Q: The target is a BolA family transcriptional regulator from Alphaproteobacteria: MSAMAAAIETKLREAFAPQSLIVRDVSANHAGHAGARPGGQTHFEVEIACAAFNGLNRLAMHRAVMGQLDDEFAGTLHALNIKAKGVTED

The starting nanobody, numbered sequentially along its chain, is: EVQLVESGGGLVQPGGSLRLSCVGSGRTFDIFFTGWYRQAPGQEPEFLARITDDGSTSYADSVKGRFTISRDLAKSTVYLQMDYLKPEDTAVYYCNAILFRGSGAAWGQGTQVTVSS

A: Every structure and binding effect here is computed rather than measured.

Q: The first step is G104->I in the binder's CDR3, where the glycine makes a backbone hydrogen bond with target Q68. Would it hurt the binder's grip?

A: Yes, predicted binding weakens sharply, and the variant cannot be placed reliably on the target. A bulky, branched side chain probably doesn't suit a loop lying this close to the helix.

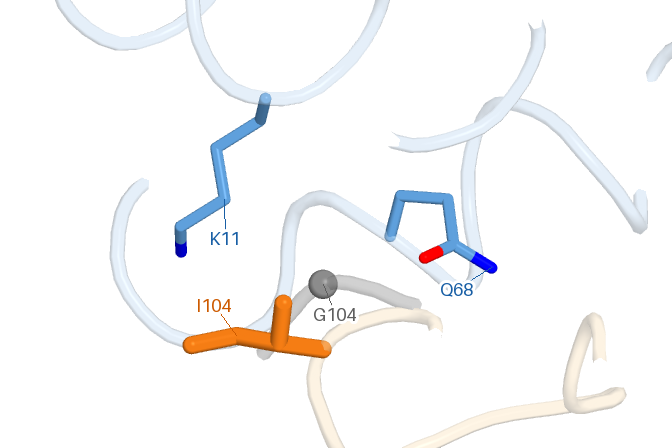
G104->I near target K11 and Q68, with the old side chain gray, the new one orange and target residues blue. The close-ups each come from a single predicted structure, whose polar contacts are dashed; some don't hold up in repeat predictions, and the text doesn't count them.

Q: Binder N96, also in CDR3, hydrogen-bonds to the backbone of target A15. Is binding preserved with N96->F?

A: No, it is predicted to fall steeply, with no dependable binding arrangement. Phenylalanine adds bulk and cannot form that hydrogen bond, and either could be responsible.

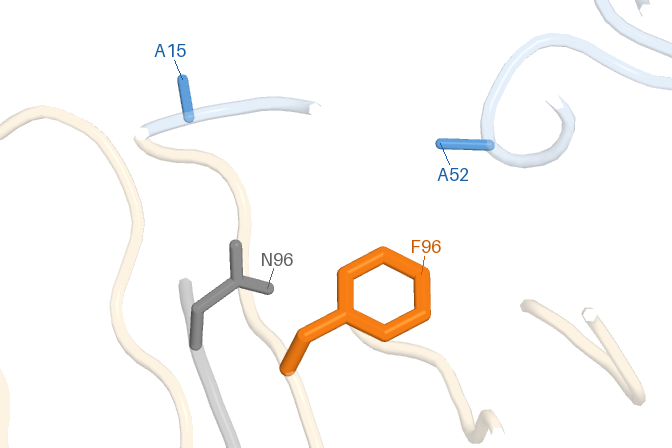
N96->F with target A15 and A52.

Q: I only have budget for improvements. Does F100->Y + S103->L qualify? In CDR3, F100 rests against target R63, while S103 bonds to target K11 through its backbone and also to D71.

A: It doesn't; predicted binding drops heavily and the docking is uncertain. Leucine is a greasy replacement between charged residues, but the two substitutions cannot be judged separately.

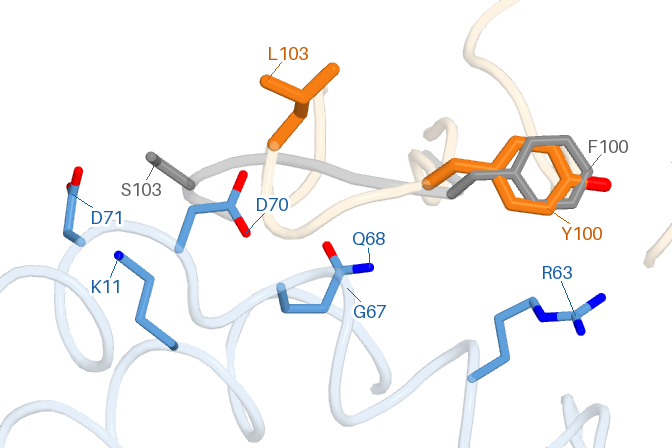
F100->Y + S103->L laid onto the earlier pose, near target K11, R63 and D71.

Q: F32 in CDR1 lies against target A60 and A64. Does F32->A improve recognition?

A: No, modelled recognition is far worse. The alanine keeps no stable contact. Binder F33 picks up target F53, L56 and A64, but CDR3 loses backbone bonds to target Q68 and D70. The ring probably covers a flat, nonpolar patch that a methyl group cannot reach.

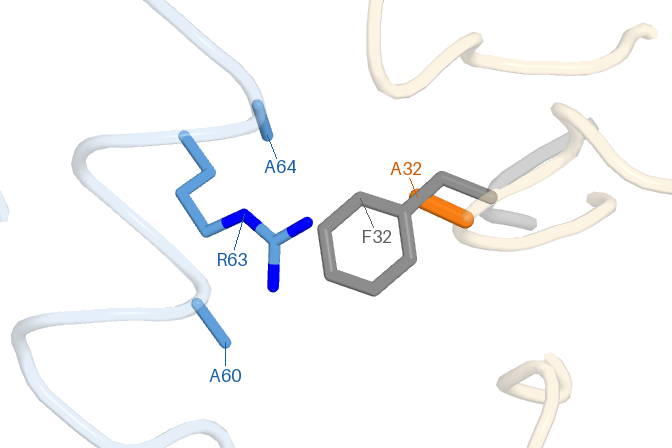
F32->A with target A60, R63 and A64.

Q: Suppose the baseline, still the starting design, acquires F33->N + N96->R. CDR1's F33 touches target F16 and A52, and N96 bonds to target A15. Which way would binding move?

A: Far downward, the prediction says, with no trustworthy complex. Losing a nonpolar ring or crowding the A15 backbone with a long, charged chain could each explain it.

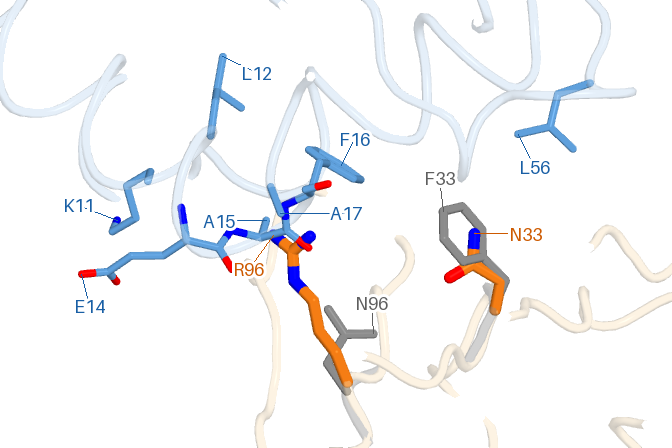
F33->N + N96->R laid onto the earlier pose, near target A15, F16 and L56.

Q: Would I regret ordering S103->A, at the binder serine that bonds to target K11 and D71?

A: Probably; predicted binding gets worse. Alanine only grazes target K11, Q68 and D71, and framework Y37 loses touch with target A17. The serine hydroxyl likely matters as a partner for the aspartate.

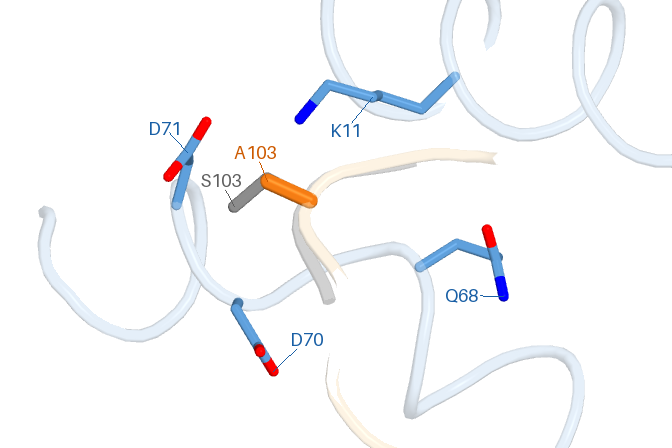
S103->A with target K11, Q68, D70 and D71.

Q: G102 in CDR3 makes backbone hydrogen bonds with target G67 and D70. Would G102->S hurt the grip?

A: No, it is predicted to improve it, so this becomes the baseline. Serine keeps backbone bonds to both and adds hydrogen bonds to target Q68 and the G67 backbone. Binder F33 also trades target A52 for A64. A small hydroxyl seems able to reach polar groups on the helix without displacing the loop.

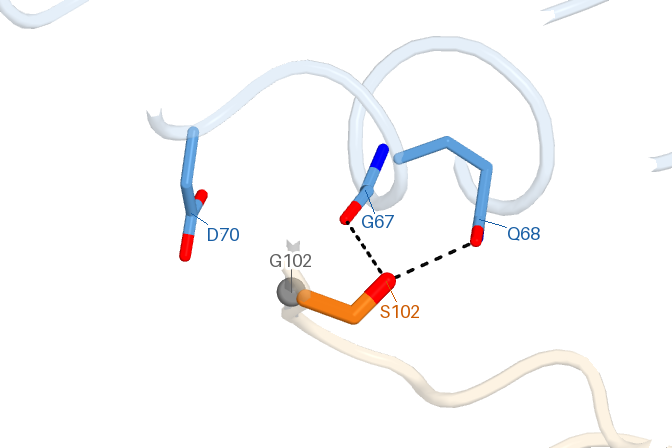
G102->S with target G67, Q68 and D70.

Q: R50 in CDR2 bonds to the backbone of target A52 and N54 and leans on L56. CDR3's I98 nestles among target A15, F16, A64 and Q68. Is binding preserved with R50->K + I98->Y?

A: No, it is predicted to be greatly reduced, and the binder finds no convincing position. Lysine keeps the charge but lacks arginine's spread of hydrogen-bond donors, and tyrosine may be too large. Either could be at fault.

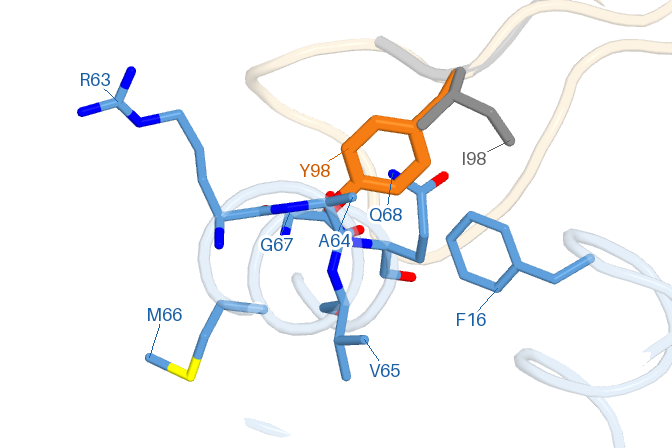
I98->Y laid onto the earlier pose, near target F16, A64 and Q68.

Q: Does I98->F alone, in that same hollow by target F16 and A64, qualify for my budget?

A: It doesn't; predicted binding falls sharply, again without a reliable placement. Phenylalanine is hydrophobic too, so the likely problem is shape: a rigid ring may not fit where isoleucine does.

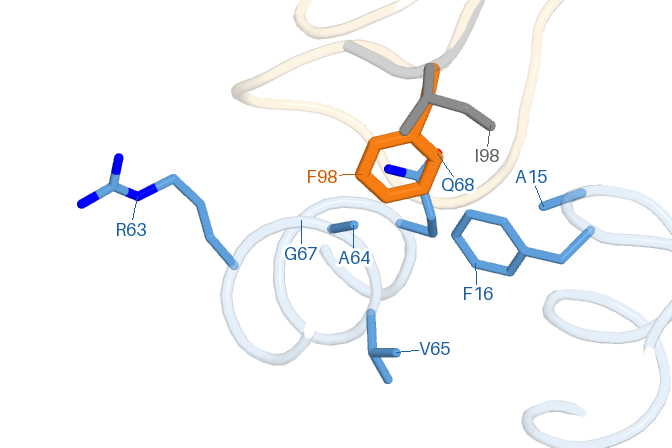
I98->F laid onto the earlier pose, near target A15, F16, A64 and Q68.

Q: Does R50->L + S102->Y improve recognition? Binder R50 holds the target backbone at A52 and N54, and S102 bonds to target G67, Q68 and D70.

A: No, predicted recognition is much worse, and the complex is unresolved. Leucine cannot make arginine's side-chain bonds, and tyrosine may crowd the helix, though their shares are unknown.

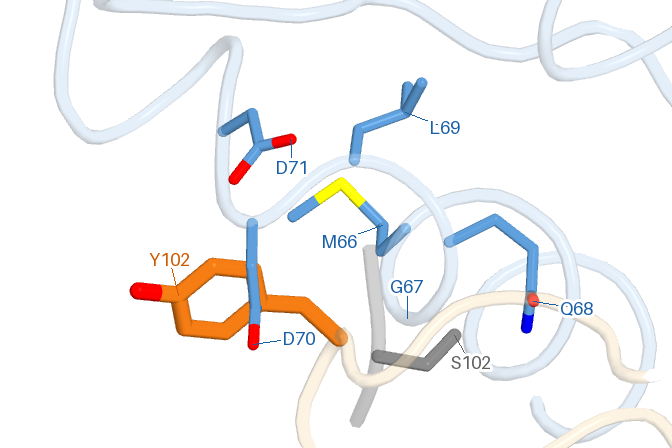
S102->Y laid onto the earlier pose, near target G67, Q68 and D70.

Q: L99 in CDR3 bonds to target Q68 through its backbone. Where would binding go with L99->T?

A: Downward, according to the prediction. That bond survives, but binder G104 loses its own to Q68, and F33 slips from target A64 back to A52. The effect looks indirect, perhaps through the shape of the loop.

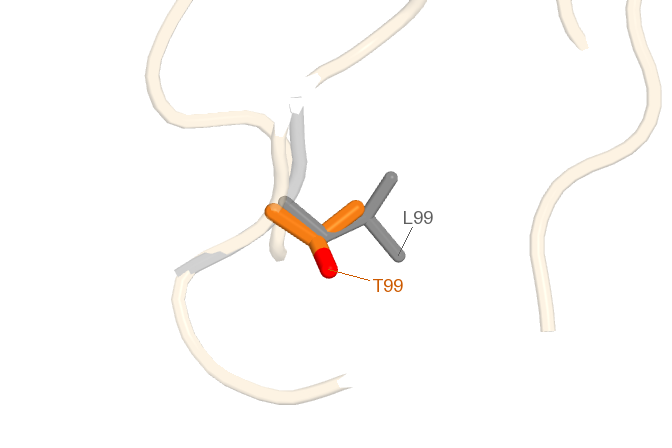
L99->T, with no target residue close enough to be drawn.

Q: Would I regret F33->R + I98->V? Binder F33 now touches target F16 and A64, as does I98, which also reaches A15 and Q68.

A: Probably; predicted binding is far worse, with no settled docking. The pair puts a charge on a nonpolar patch and trims the side chain filling it. Both are plausible causes.

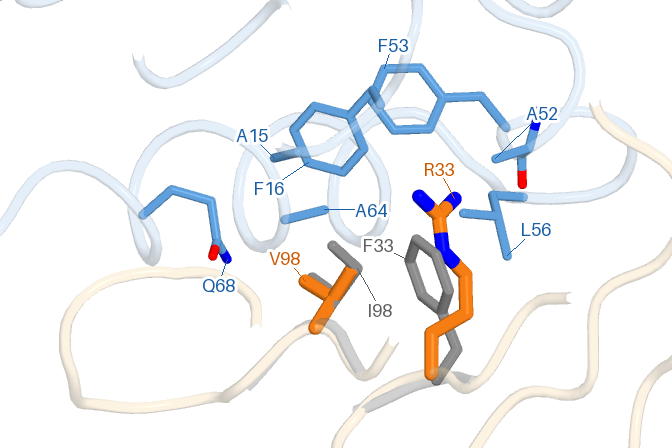
F33->R + I98->V laid onto the earlier pose, near target A15, F16 and A64.

Q: Would F100->W, at the binder ring resting on target R63, hurt the grip?

A: Yes, it is expected to weaken binding. Tryptophan still lies against R63, while binder F33 shifts from target A64 to A52. The larger ring gains no new partner, and the contacts don't clearly explain the decline.

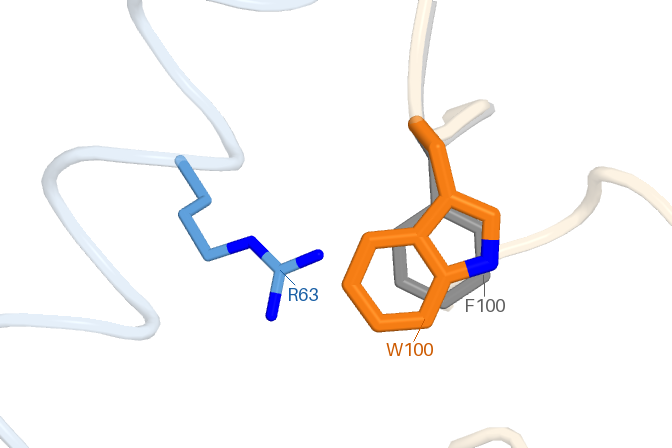
F100->W with target R63.

Q: Is binding preserved with S102->K, replacing the binder serine that bonds to target G67, Q68 and D70?

A: No, the predicted loss is large. Lysine retains only a backbone bond to D70 and forms no salt bridge. Binder F100 loses target R63, S103 loses K11, and F33 moves from A64 to A52. The long chain probably unseats the loop.

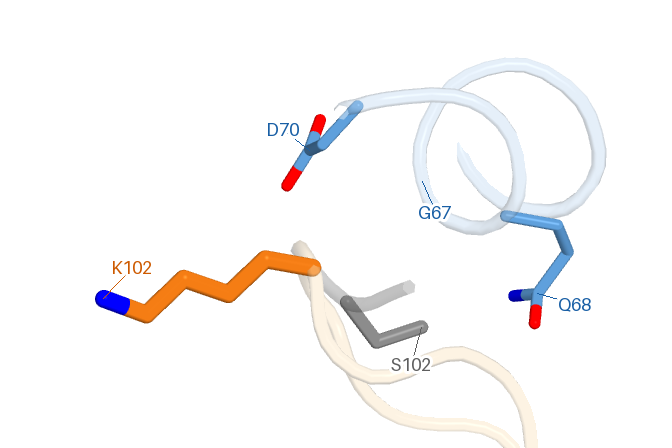
S102->K with target G67, Q68 and D70.

Q: Does S102->D, at the same spot beside target G67, Q68 and D70, earn a place in my budget?

A: It doesn't; predicted binding goes down steeply. Aspartate keeps a backbone bond to D70 but puts like charges close together. Binder S103 loses target K11 and D71, and F33 loses A64, though S58 gains a bond to the target N54 backbone. Repulsion likely contributes, but lysine also fares badly, so the position seems to need something small and neutral.

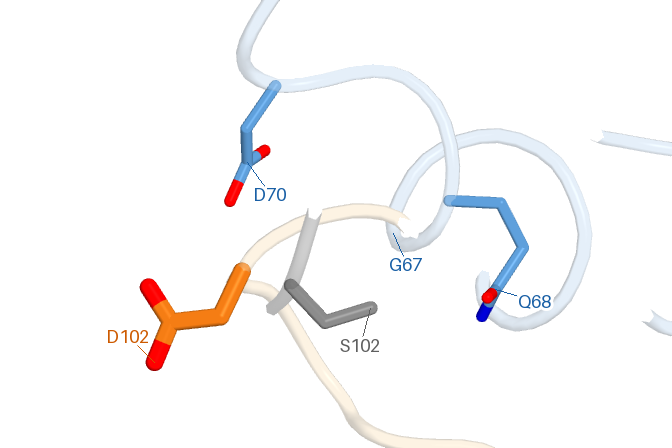
S102->D with target G67, Q68 and D70.

Q: T52 in the binder's CDR2 only brushes target L56. Does T52->V improve recognition?

A: No; predicted recognition is essentially unaffected, and the baseline stays. Valine is similar in size and just as peripheral, so swapping a hydroxyl for a methyl probably matters little.

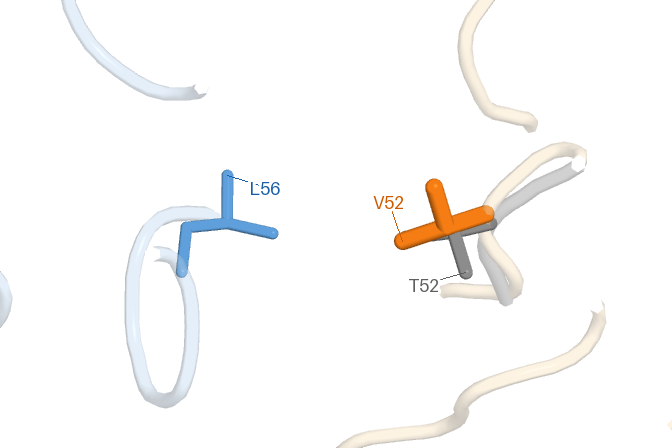
T52->V with target L56.

Q: S58 in CDR2 skims target A51 and N54, while binder S103 bonds to target K11 and D71. Which way would S58->Q + S103->G move binding?

A: Well downward, by prediction. Glutamine settles against N54, but glycine only grazes target G67 and D70. Binder L99 and S102 lose backbone bonds to target Q68 and G67, and F33 loses A64. The earlier alanine result makes the loss of S103 the likelier cause, without clearing the glutamine.

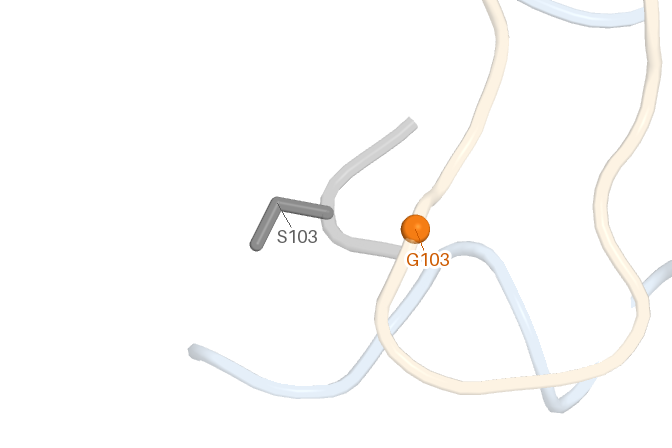
S103->G, with the old binder laid onto the new pose and no target residue close enough to be drawn.

Q: Would I regret S58->Y + G104->S? Binder S58 has that faint contact with target A51 and N54, and G104 has its backbone bond with target Q68.

A: No, predicted binding improves, and both substitutions enter the baseline. Tyrosine lies against target N54 and G55, while S104 has no lasting target contact. Binder F33 trades target F16 for L56, and A105 gains E14. Binder Y37 loses target A17, and the S102 side chain loses its bond to G67. The ring covering the target loop is an appealing explanation, but neither substitution is tested alone.

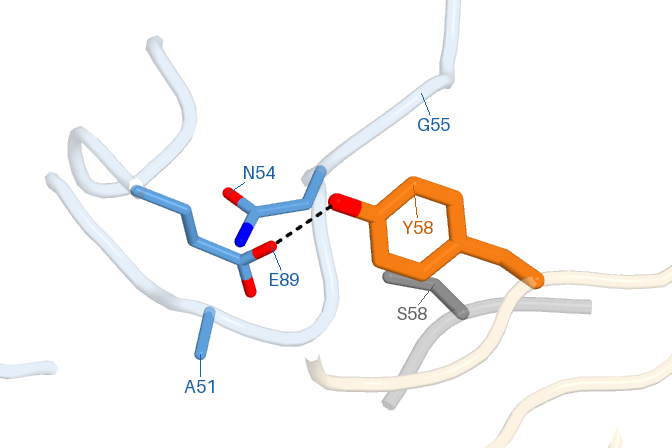
S58->Y with target A51, N54, G55 and E89.

Q: Would Y58->F, at the binder ring now against target N54 and G55, hurt the grip?

A: No, predicted binding holds about steady, and the baseline keeps tyrosine. Phenylalanine makes the same contacts, suggesting that the hydroxyl is dispensable.

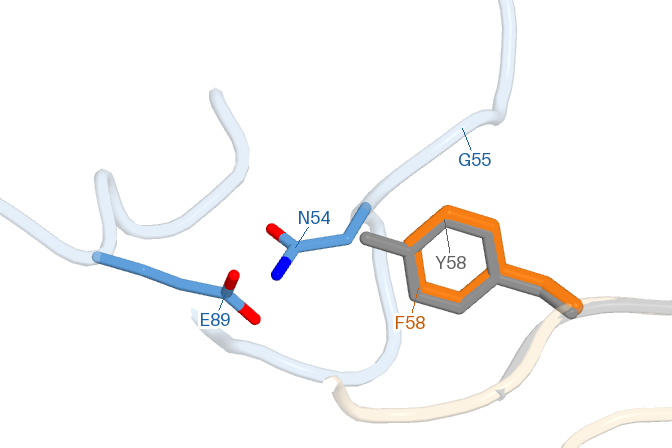
Y58->F with target N54, G55 and E89.

Q: Which design is best overall?

A: The one carrying S58->Y + G102->S + G104->S. It is predicted to bind far better than the start, with a confidently modelled interface: EVQLVESGGGLVQPGGSLRLSCVGSGRTFDIFFTGWYRQAPGQEPEFLARITDDGSTYYADSVKGRFTISRDLAKSTVYLQMDYLKPEDTAVYYCNAILFRSSSAAWGQGTQVTVSS

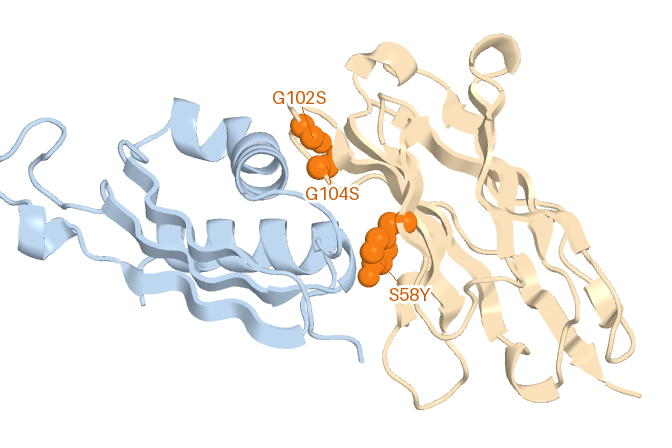
The final complex, with the target pale blue, the binder pale orange and side chains that differ from the start as orange spheres.

Q: What does this target want from a binder?

A: The predictions favor close-fitting nonpolar side chains on its helices: binder F32 over target A60 and A64, I98 against A15 and F16, and F100 against R63. Binder F33 adds cover over target L56 and A64, though it is only changed in pairs. At the target's N54 and G55, an aromatic ring at binder position 58 fits with or without a hydroxyl.

They also favor small polar residues where CDR3 hugs the target: N96 at the A15 backbone, S102 at G67, and S103 at K11 and D71. Binder R50, bonding to the target A52 and N54 backbone, looks worth keeping, although it too is never changed alone. Binder R101 forms a salt bridge with target D70 in the final model but is untested.

On these predictions, avoid shrinking F32, enlarging F100, putting a ring at 96 or 98, or replacing L99 with threonine. Keep charge away from 102 and bulk away from 104, and leave the hydroxyl at 103 in place.